Interviewer: What is the target?

Designer: Large ribosomal subunit protein uL23 from Nitrososphaeria, or possibly one domain of it. The site is largely helical, with adjoining strands and loops, and mixes charged and hydrophobic side chains.

Interviewer: The target sequence is: MSKEIDDNIHSIILRPYITEKTFNLIEKENKLTFIVADSASKKDVSEAIKTMYEGNVKEVNIFRTIQGKKAIIRFVKDDEARQLATRLGLV

The starting antibody Fv is: VH: EVQLEESGPELVRPGTSVKISCKASGYTFGYRALGWVKQRPGHGFEWIGDILPFFDAITNNEKFRGKAILTADTSSSTAYMQLSSLTSEDSAVYFCARISWGYGAYAYWGQGTSVTVSS VL: DIVLTQAAFSNPVTLGASASISCRSSKSVVSSLGVTYLYWYLQKPGQSPQLLIYQLSKRASGAPDRFSGSGSGTDFTLRISRVEAEDVGVYYCAQSLELPLTFGGGTKLEIK

Co-folded model of the target and the binder:
């Protein structure tokens, strides 16, 4: 179970994306930004994040940029983005 | 059910190294931060660091930089902490603990590993 | 680092009475979104710590409803109503607003 799920999540969620702008999203809007696979849909990203955190994703916004496909994820409970970012060493 | 089983007690000499383990079961290992905490009588608890294997993320307390090295083996669902250059100040009980994202805190604890450094 | 200060001993209490345990932090443990990152653990004799209260006042699963947490950004209280013999142990506050994670020195609850 865990290895196949891990491999699937790695195929969708590539790495966190931190800039001054996305850091403000963490602090002010409870949003965390990831670089995601070019083939990833909004549904794919939502399911991957829900599997990772056993929680509810409130919304996912996906858009393409020159650096790749990005996903901005808003969490249901306040401050969930900050909790994860802290333990990832991003803040 | 979530279980964290630590390796047994260690009696070691000053200047040597010791590696203690924390075997996890009851959850998908790579997705939760697993941390290490030191407890000495009269000194309370000191956080050593966390490892989150899914992102290759290690976060250390600066006080333990160079003292404690955190690793994990996802194939065996086991986290490790190596303590080096042991002194009597390293004699303590060491707990591994797993975060609960819902609480934002360590909610599951190993039974503790006693390390005794005798001169 | 955020320093958490606790008295080493509470006043001894009679079974069935209330007890209060205090914790003071050296700086605010409240995030910009208003979440207070203050936690209470109980370590019973010979056991591992058990999470009782998370985020100031919320009870963790398995924590009896006689435990309650309250406070401000720097001054915190764990209240135990109707103290029972099983409540004997050392109570620690902890914070996770900032790294490094830090713990109070612990307060031992004693029963008369």
């Amino acid at each position: 179970m865990s290895k196949e799920i891990d491999d699937n999540i790695h195929s969708i969620i590539l790495r966190p994306y931190i800039t001054e702008k996305t850091f403000n999203l963490i602090e002010k809007e409870n949003k965390l930004t990831f670089i995601v696979a070019d083939s990833a849909s909004k549904k794919d990203v939502s399911e991957a994040i829900k599997t990772m955190y056993e929680g509810n994703v409130k919304e996912v916004n996906i858009f393409r940029t020159i650096q790749g496909k990005k996903a901005i994820i808003r969490f249901v409970k306040d401050d969930e983005a900050r909790q994860l970012a802290t333990r990832l060493g991003l803040v | 059910e979530v279980q964290l089983e630590e390796s047994g007690p260690e009696l070691v000499r000053p200047g040597t190294s010791v590696k203690i383990s924390c075997k996890a079961s009851g959850y998908t290992f790579g997705y939760r931060a697993l941390g290490w905490v030191k407890q000495r009588p009269g000194h309370g608890f000191e956080w050593i660091g966390d490892i989150l294997p899914f992102f290759d993320a290690i976060t250390n307390n600066e006080k333990f930089r160079g003292k404690a090295i955190l690793t994990a083996d996802t194939s065996s669902s086991t986290a490790y902490m190596q303590l080096s250059s042991l002194t009597s100040e390293d004699s303590a009980v060491y707990f591994c603990a797993r975060i609960s994202w819902g609480y934002g805190a360590y909610a599951y604890w190993g039974q503790g590993t006693s390390v005794t450094v005798s001169s | 680092d955020i320093v958490l200060t606790q008295a080493a001993f509470s006043n001894p209490v009679t079974l069935g009475a209330s007890a209060s345990i205090s914790c003071r932090s050296s700086k605010s443990v409240v995030s910009s979104l208003g979440v207070t990152y203050l936690y209470w653990y109980l370590q019973k004799p010979g056991q591992s710590p058990q999470l009782l209260i998370y985020q100031l006042s919320k009870r963790a699963s398995g924590a009896p409803d006689r435990f309650s947490g309250s406070g401000s950004g720097t001054d915190f209280t764990l209240r135990i109503s109707r103290v029972e013999a099983e409540d004997v142990g050392v109570y620690y506050c902890a914070q996770s607003l900032e790294l490094p994670l830090t713990f109070g020195g612990g307060t031992k609850l004693e029963i008369k």

How should I read the results?

Designer: The structures and binding effects are computed, not measured, and may be mistaken. Numbering runs sequentially along each chain. Antibody residues carry VH or VL, and unmarked ones belong to the target. Each variant is compared with the reference, the best design so far.

Interviewer: What about VH T59Q in CDR-H2 with VH Y106D in CDR-H3?

Designer: The starting design has no dependable pose, so neither old residue has known contacts. The pair is expected to reduce affinity. The variant cannot be placed either, leaving the cause unclear.

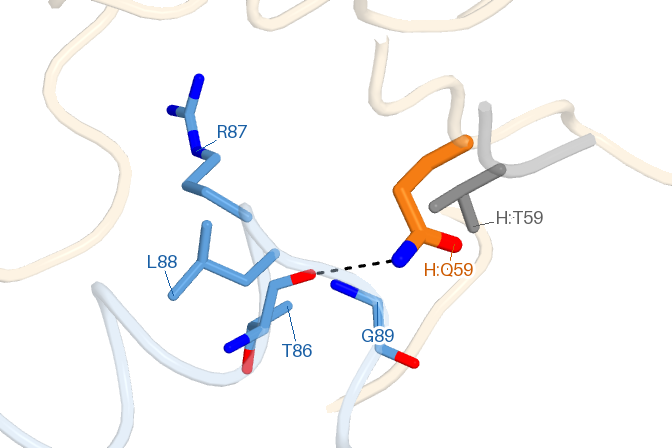
VH T59Q near target Thr86, Arg87 and Leu88, with the old side chain gray, the new one orange and target residues blue. In every panel, a dashed line is a polar contact in that particular model; only those that persist from model to model count as bonds in the text.

Interviewer: And VH T59H alone?

Designer: With histidine replacing that threonine, computed binding stays about level. The pose remains uncertain, and the reference stands.

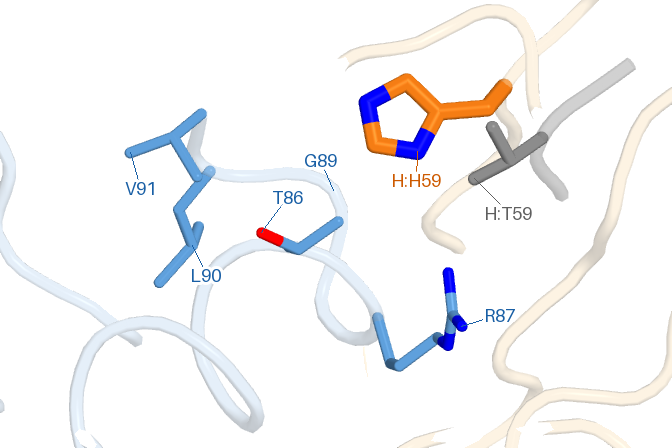
VH T59H near target Thr86, Arg87 and Gly89.

Interviewer: What does VH W101Y do in CDR-H3?

Designer: It puts a smaller aromatic in place of a tryptophan whose partners are unknown. Computed binding goes down, with no reliable structure to say why.

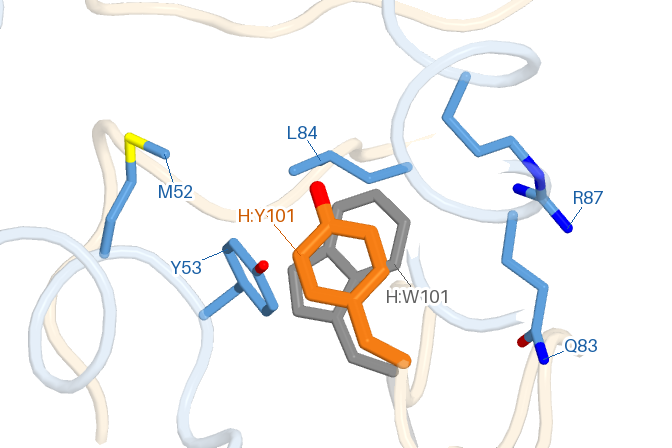
VH W101Y near target Tyr53, Leu84 and Arg87.

Interviewer: And VH I99Q, in the same loop?

Designer: A branched hydrocarbon becomes a polar amide. This is computed to be unfavorable, again without contacts to interpret.

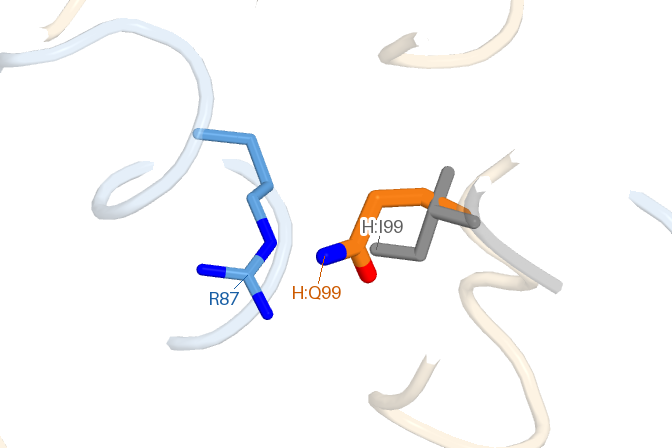
VH I99Q near target Arg87.

Interviewer: How about VL L99Y in CDR-L3?

Designer: Leucine, its neighbors uncertain, gives way to a larger ring. The change is expected to reduce affinity, and the pose stays unresolved.

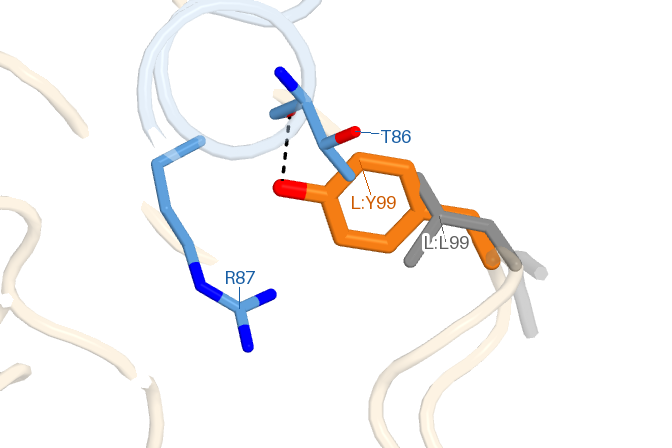
VL L99Y near target Thr86 and Arg87.

Interviewer: Suppose we combine VH Y31L in CDR-H1 with VH A57F in CDR-H2?

Designer: One position loses a ring and the other gains one, neither having established contacts. Predicted affinity is essentially unchanged, though opposing effects could cancel. We keep the reference.

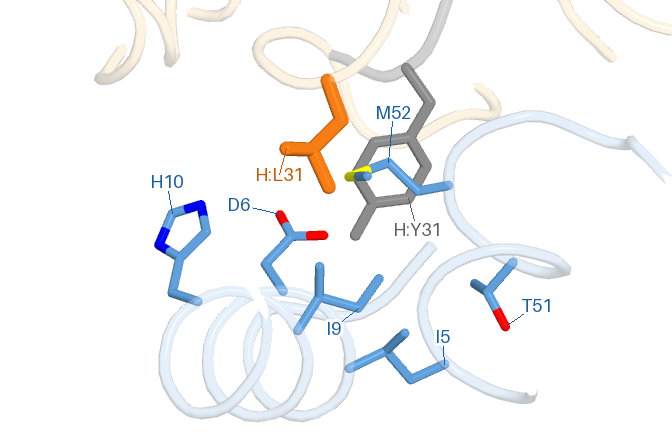
VH Y31L near target Asp6, Ile9 and Met52.

Interviewer: What of VL S31I and VL V35R in CDR-L1?

Designer: They remove a hydroxyl and add a positive charge, in a loop we cannot yet place on the target. Computed binding goes down, and no trustworthy pose emerges to explain it.

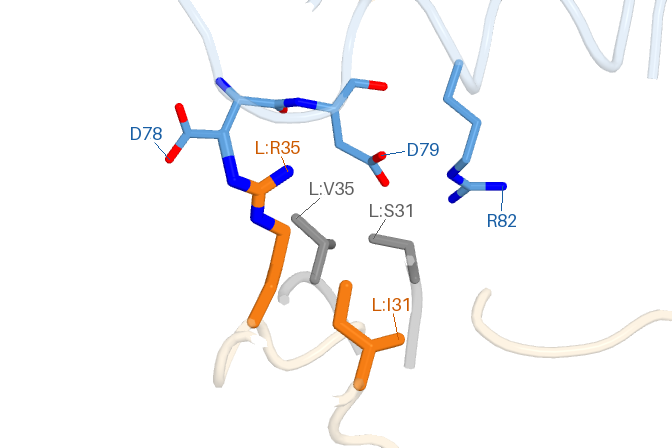
VL S31I and VL V35R near target Asp78, Asp79 and Arg82.

Interviewer: And VL Y37S, also in CDR-L1?

Designer: This strips the ring from a tyrosine with no assigned partner. The modelled interface improves, making this the reference. There is now a credible pose, with VL Ser37 hydrogen-bonded to Arg82. Perhaps the shorter side chain makes room for the arginine while still offering it an oxygen.

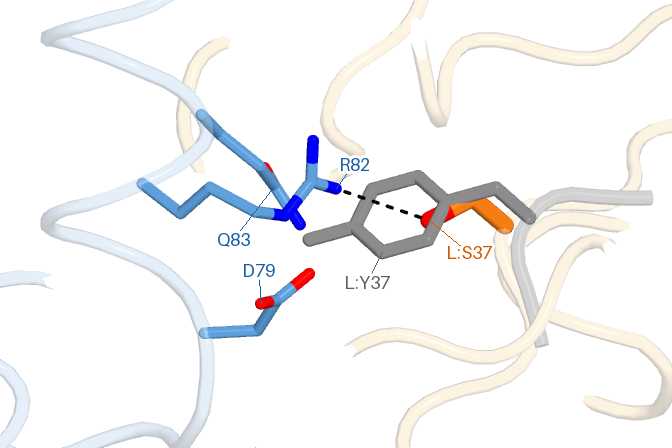
VL Y37S near target Asp79, Arg82 and Gln83.

Interviewer: What happens with VH I99D and VH W101L together?

Designer: In the reference, VH Ile99 lies against Arg87, and VH Trp101 against Tyr53, Leu84 and Arg87. The pair is expected to enhance affinity and is carried forward. VH Leu101 meets Lys77, while VH Asp99 has no persistent partner. Arg87 gains contact with VH Asp50 and VH Thr59, though VH Arg32 loses its hydrogen bond to the Met52 backbone.

Removing bulk and adding negative charge may suit Arg87. The earlier glutamine and tyrosine were each computed to be unfavorable, so smaller is not automatically better, and neither change can take sole credit.

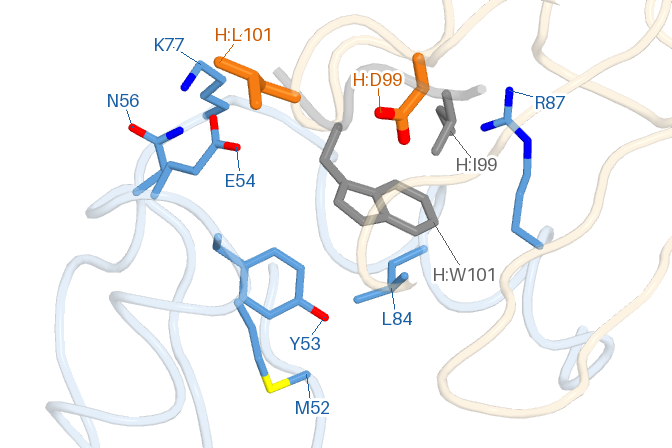
VH I99D and VH W101L near target Tyr53, Lys77, Leu84 and Arg87.

Interviewer: How do VH F54L in CDR-H2 and VH Y106N fare?

Designer: VH Phe54 rests on Ile9 and His10, while VH Tyr106 only grazes Arg87. The modelled interface deteriorates. VH Asn106 gains a hydrogen bond to Arg87, but VH Leu54 keeps only His10. VH Phe55 also leaves Met52 and Leu88, and VH Tyr31 loses its hydrogen bond to Asp6. Those losses plausibly outweigh the gains.

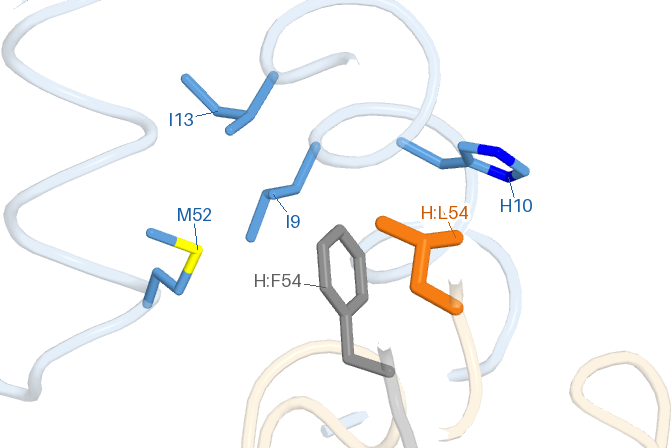
VH F54L near target Ile9, His10 and Met52.

Interviewer: And VL L101F in CDR-L3?

Designer: The leucine just brushes Arg87. Computed binding goes up with phenylalanine, so it joins the reference. The ring sits against Thr86 and Arg87, and the VL Ser96 backbone gains a hydrogen bond to Arg82. The larger, flat side chain probably fills spare space, apparently offsetting a lost salt bridge between VH Arg98 and Glu54.

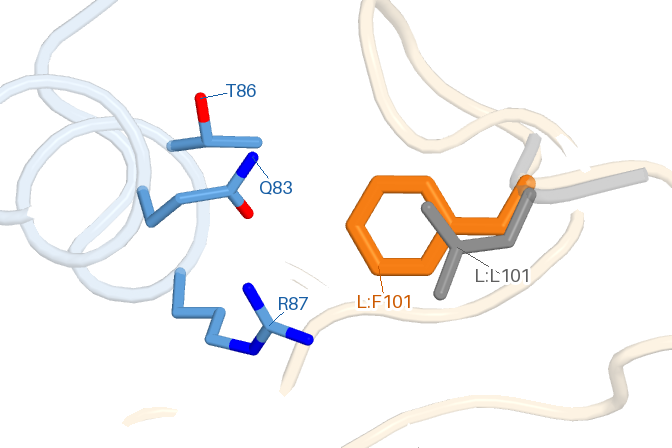
VL L101F near target Gln83, Thr86 and Arg87.

Interviewer: What about VH D50Y, VH F54Y and VL V35T at once?

Designer: VH Asp50 forms a salt bridge with Arg87, VH Phe54 covers Ile9, His10 and Met52, and VL Val35 touches Asp79. The combination is expected to reduce affinity sharply, and the pose becomes unreliable. Replacing an acid with a bulky ring beside Arg87 could be responsible, as could adding hydroxyls at packing positions. The variant cannot separate these.

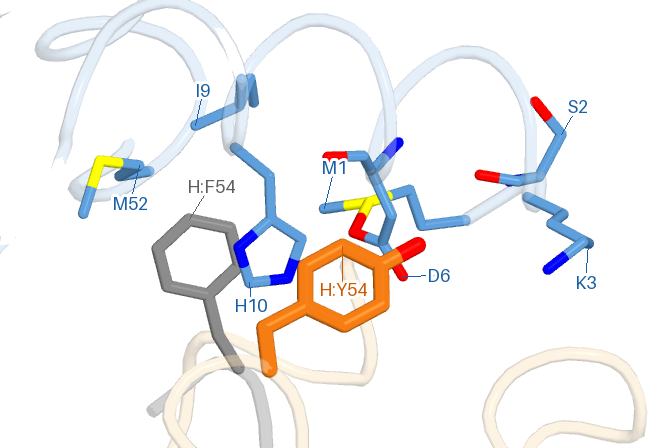
VH F54Y, with the variant laid onto the earlier design's pose, near target Ile9, His10 and Met52.

Interviewer: What does VL S32L do in CDR-L1?

Designer: The serine hydrogen-bonds to the Glu27 backbone. Leucine is computed to be highly unfavorable, leaving no dependable pose. Its side chain cannot make that bond and may crowd the backbone, which suggests that the serine anchors this loop.

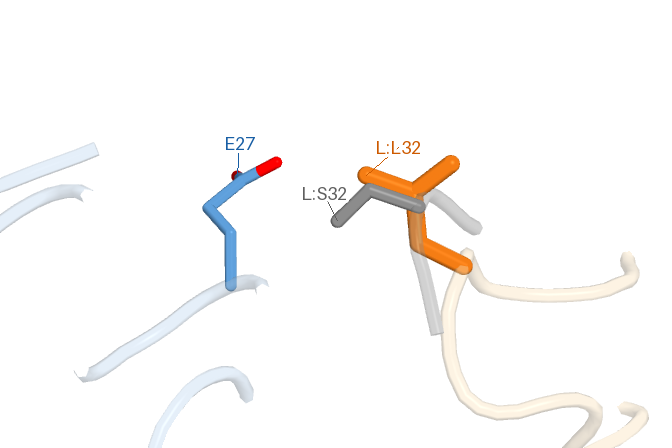
VL S32L near target Glu27.

Interviewer: And VH G30S in CDR-H1 with VL E98Q in CDR-L3?

Designer: Neither old residue has a lasting target contact. Together the changes are expected to enhance affinity, and both enter the reference. VH Ser30 hydrogen-bonds to Asp6, while VL Gln98 remains without a partner. The new bond is the likelier explanation, but removing a charge could contribute too.

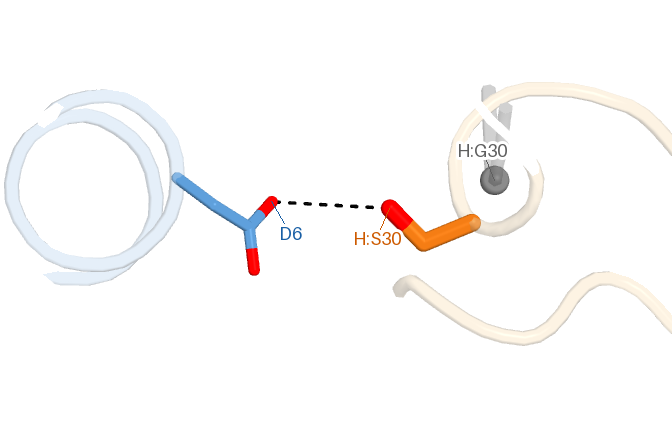
VH G30S near target Asp6.

Interviewer: What comes of VH L52V, VH G102W and VL S96T?

Designer: VH Leu52 in CDR-H2 touches Leu88, and the VH Gly102 backbone in CDR-H3 hydrogen-bonds to Glu80. VL Ser96 in CDR-L3 bonds to Arg82 and Gln83. The modelled interface improves, and all three are kept.

VH Val52 contacts both Arg87 and Leu88, VH Trp102 lies against Lys77, and VH Leu101 picks up Asn56, Glu80 and Gln83. VL Thr96 retains only the backbone bond to Arg82. Broader packing may compensate for the lost hydrogen bonds and the loss of VH Asp50's salt bridge, though no single change is isolated.

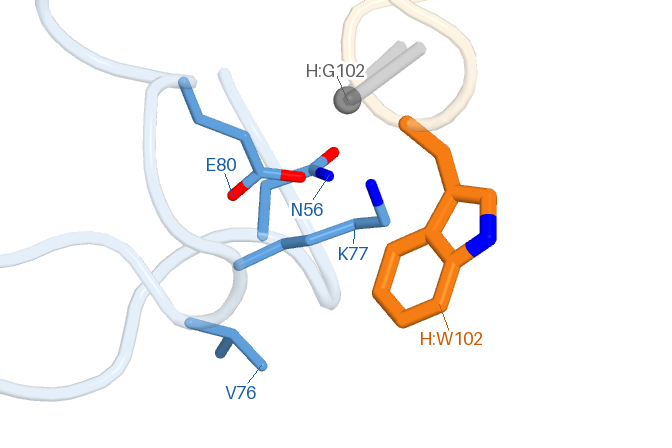
VH G102W near target Asn56, Lys77 and Glu80.

Interviewer: Which design is best overall?

Designer: That last variant, with a confident pose and far better predicted binding than the start. It carries VH G30S, L52V, I99D, W101L and G102W, plus VL Y37S, S96T, E98Q and L101F.

Its sequence is: VH: EVQLEESGPELVRPGTSVKISCKASGYTFSYRALGWVKQRPGHGFEWIGDIVPFFDAITNNEKFRGKAILTADTSSSTAYMQLSSLTSEDSAVYFCARDSLWYGAYAYWGQGTSVTVSS VL: DIVLTQAAFSNPVTLGASASISCRSSKSVVSSLGVTSLYWYLQKPGQSPQLLIYQLSKRASGAPDRFSGSGSGTDFTLRISRVEAEDVGVYYCAQTLQLPFTFGGGTKLEIK

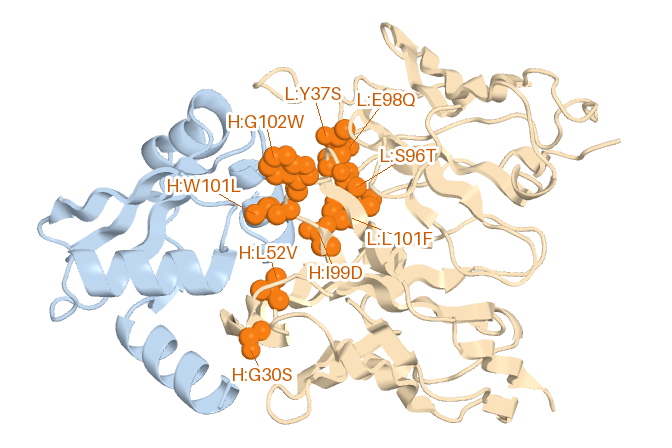
The whole final complex, with the target pale blue, the antibody pale orange and side chains that differ from the start as orange spheres.

Interviewer: So what does this target want from a binder?

Designer: The predictions favor surrounding Arg87 with an acid and nonpolar packing. In this design VH Asp99 forms the salt bridge, with VH Val52 and VL Phe101 against the arginine. They favor small hydroxyl side chains at polar anchors: VL Ser37 for Arg82, VL Ser32 for the Glu27 backbone and VH Ser30 for Asp6.

The modelled hydrophobic contacts come from VH Phe54 over Ile9, His10 and Met52, VH Phe55 over Pro16, Phe34, Met52 and Leu88, VH Leu101 on Leu84, and VH Trp102 along Lys77.

The predictions argue most clearly against leucine at VL position 32 and tyrosine at VL position 37. Replacing VH Phe54 or VL Val35 also looks risky, although those changes appear only in combinations.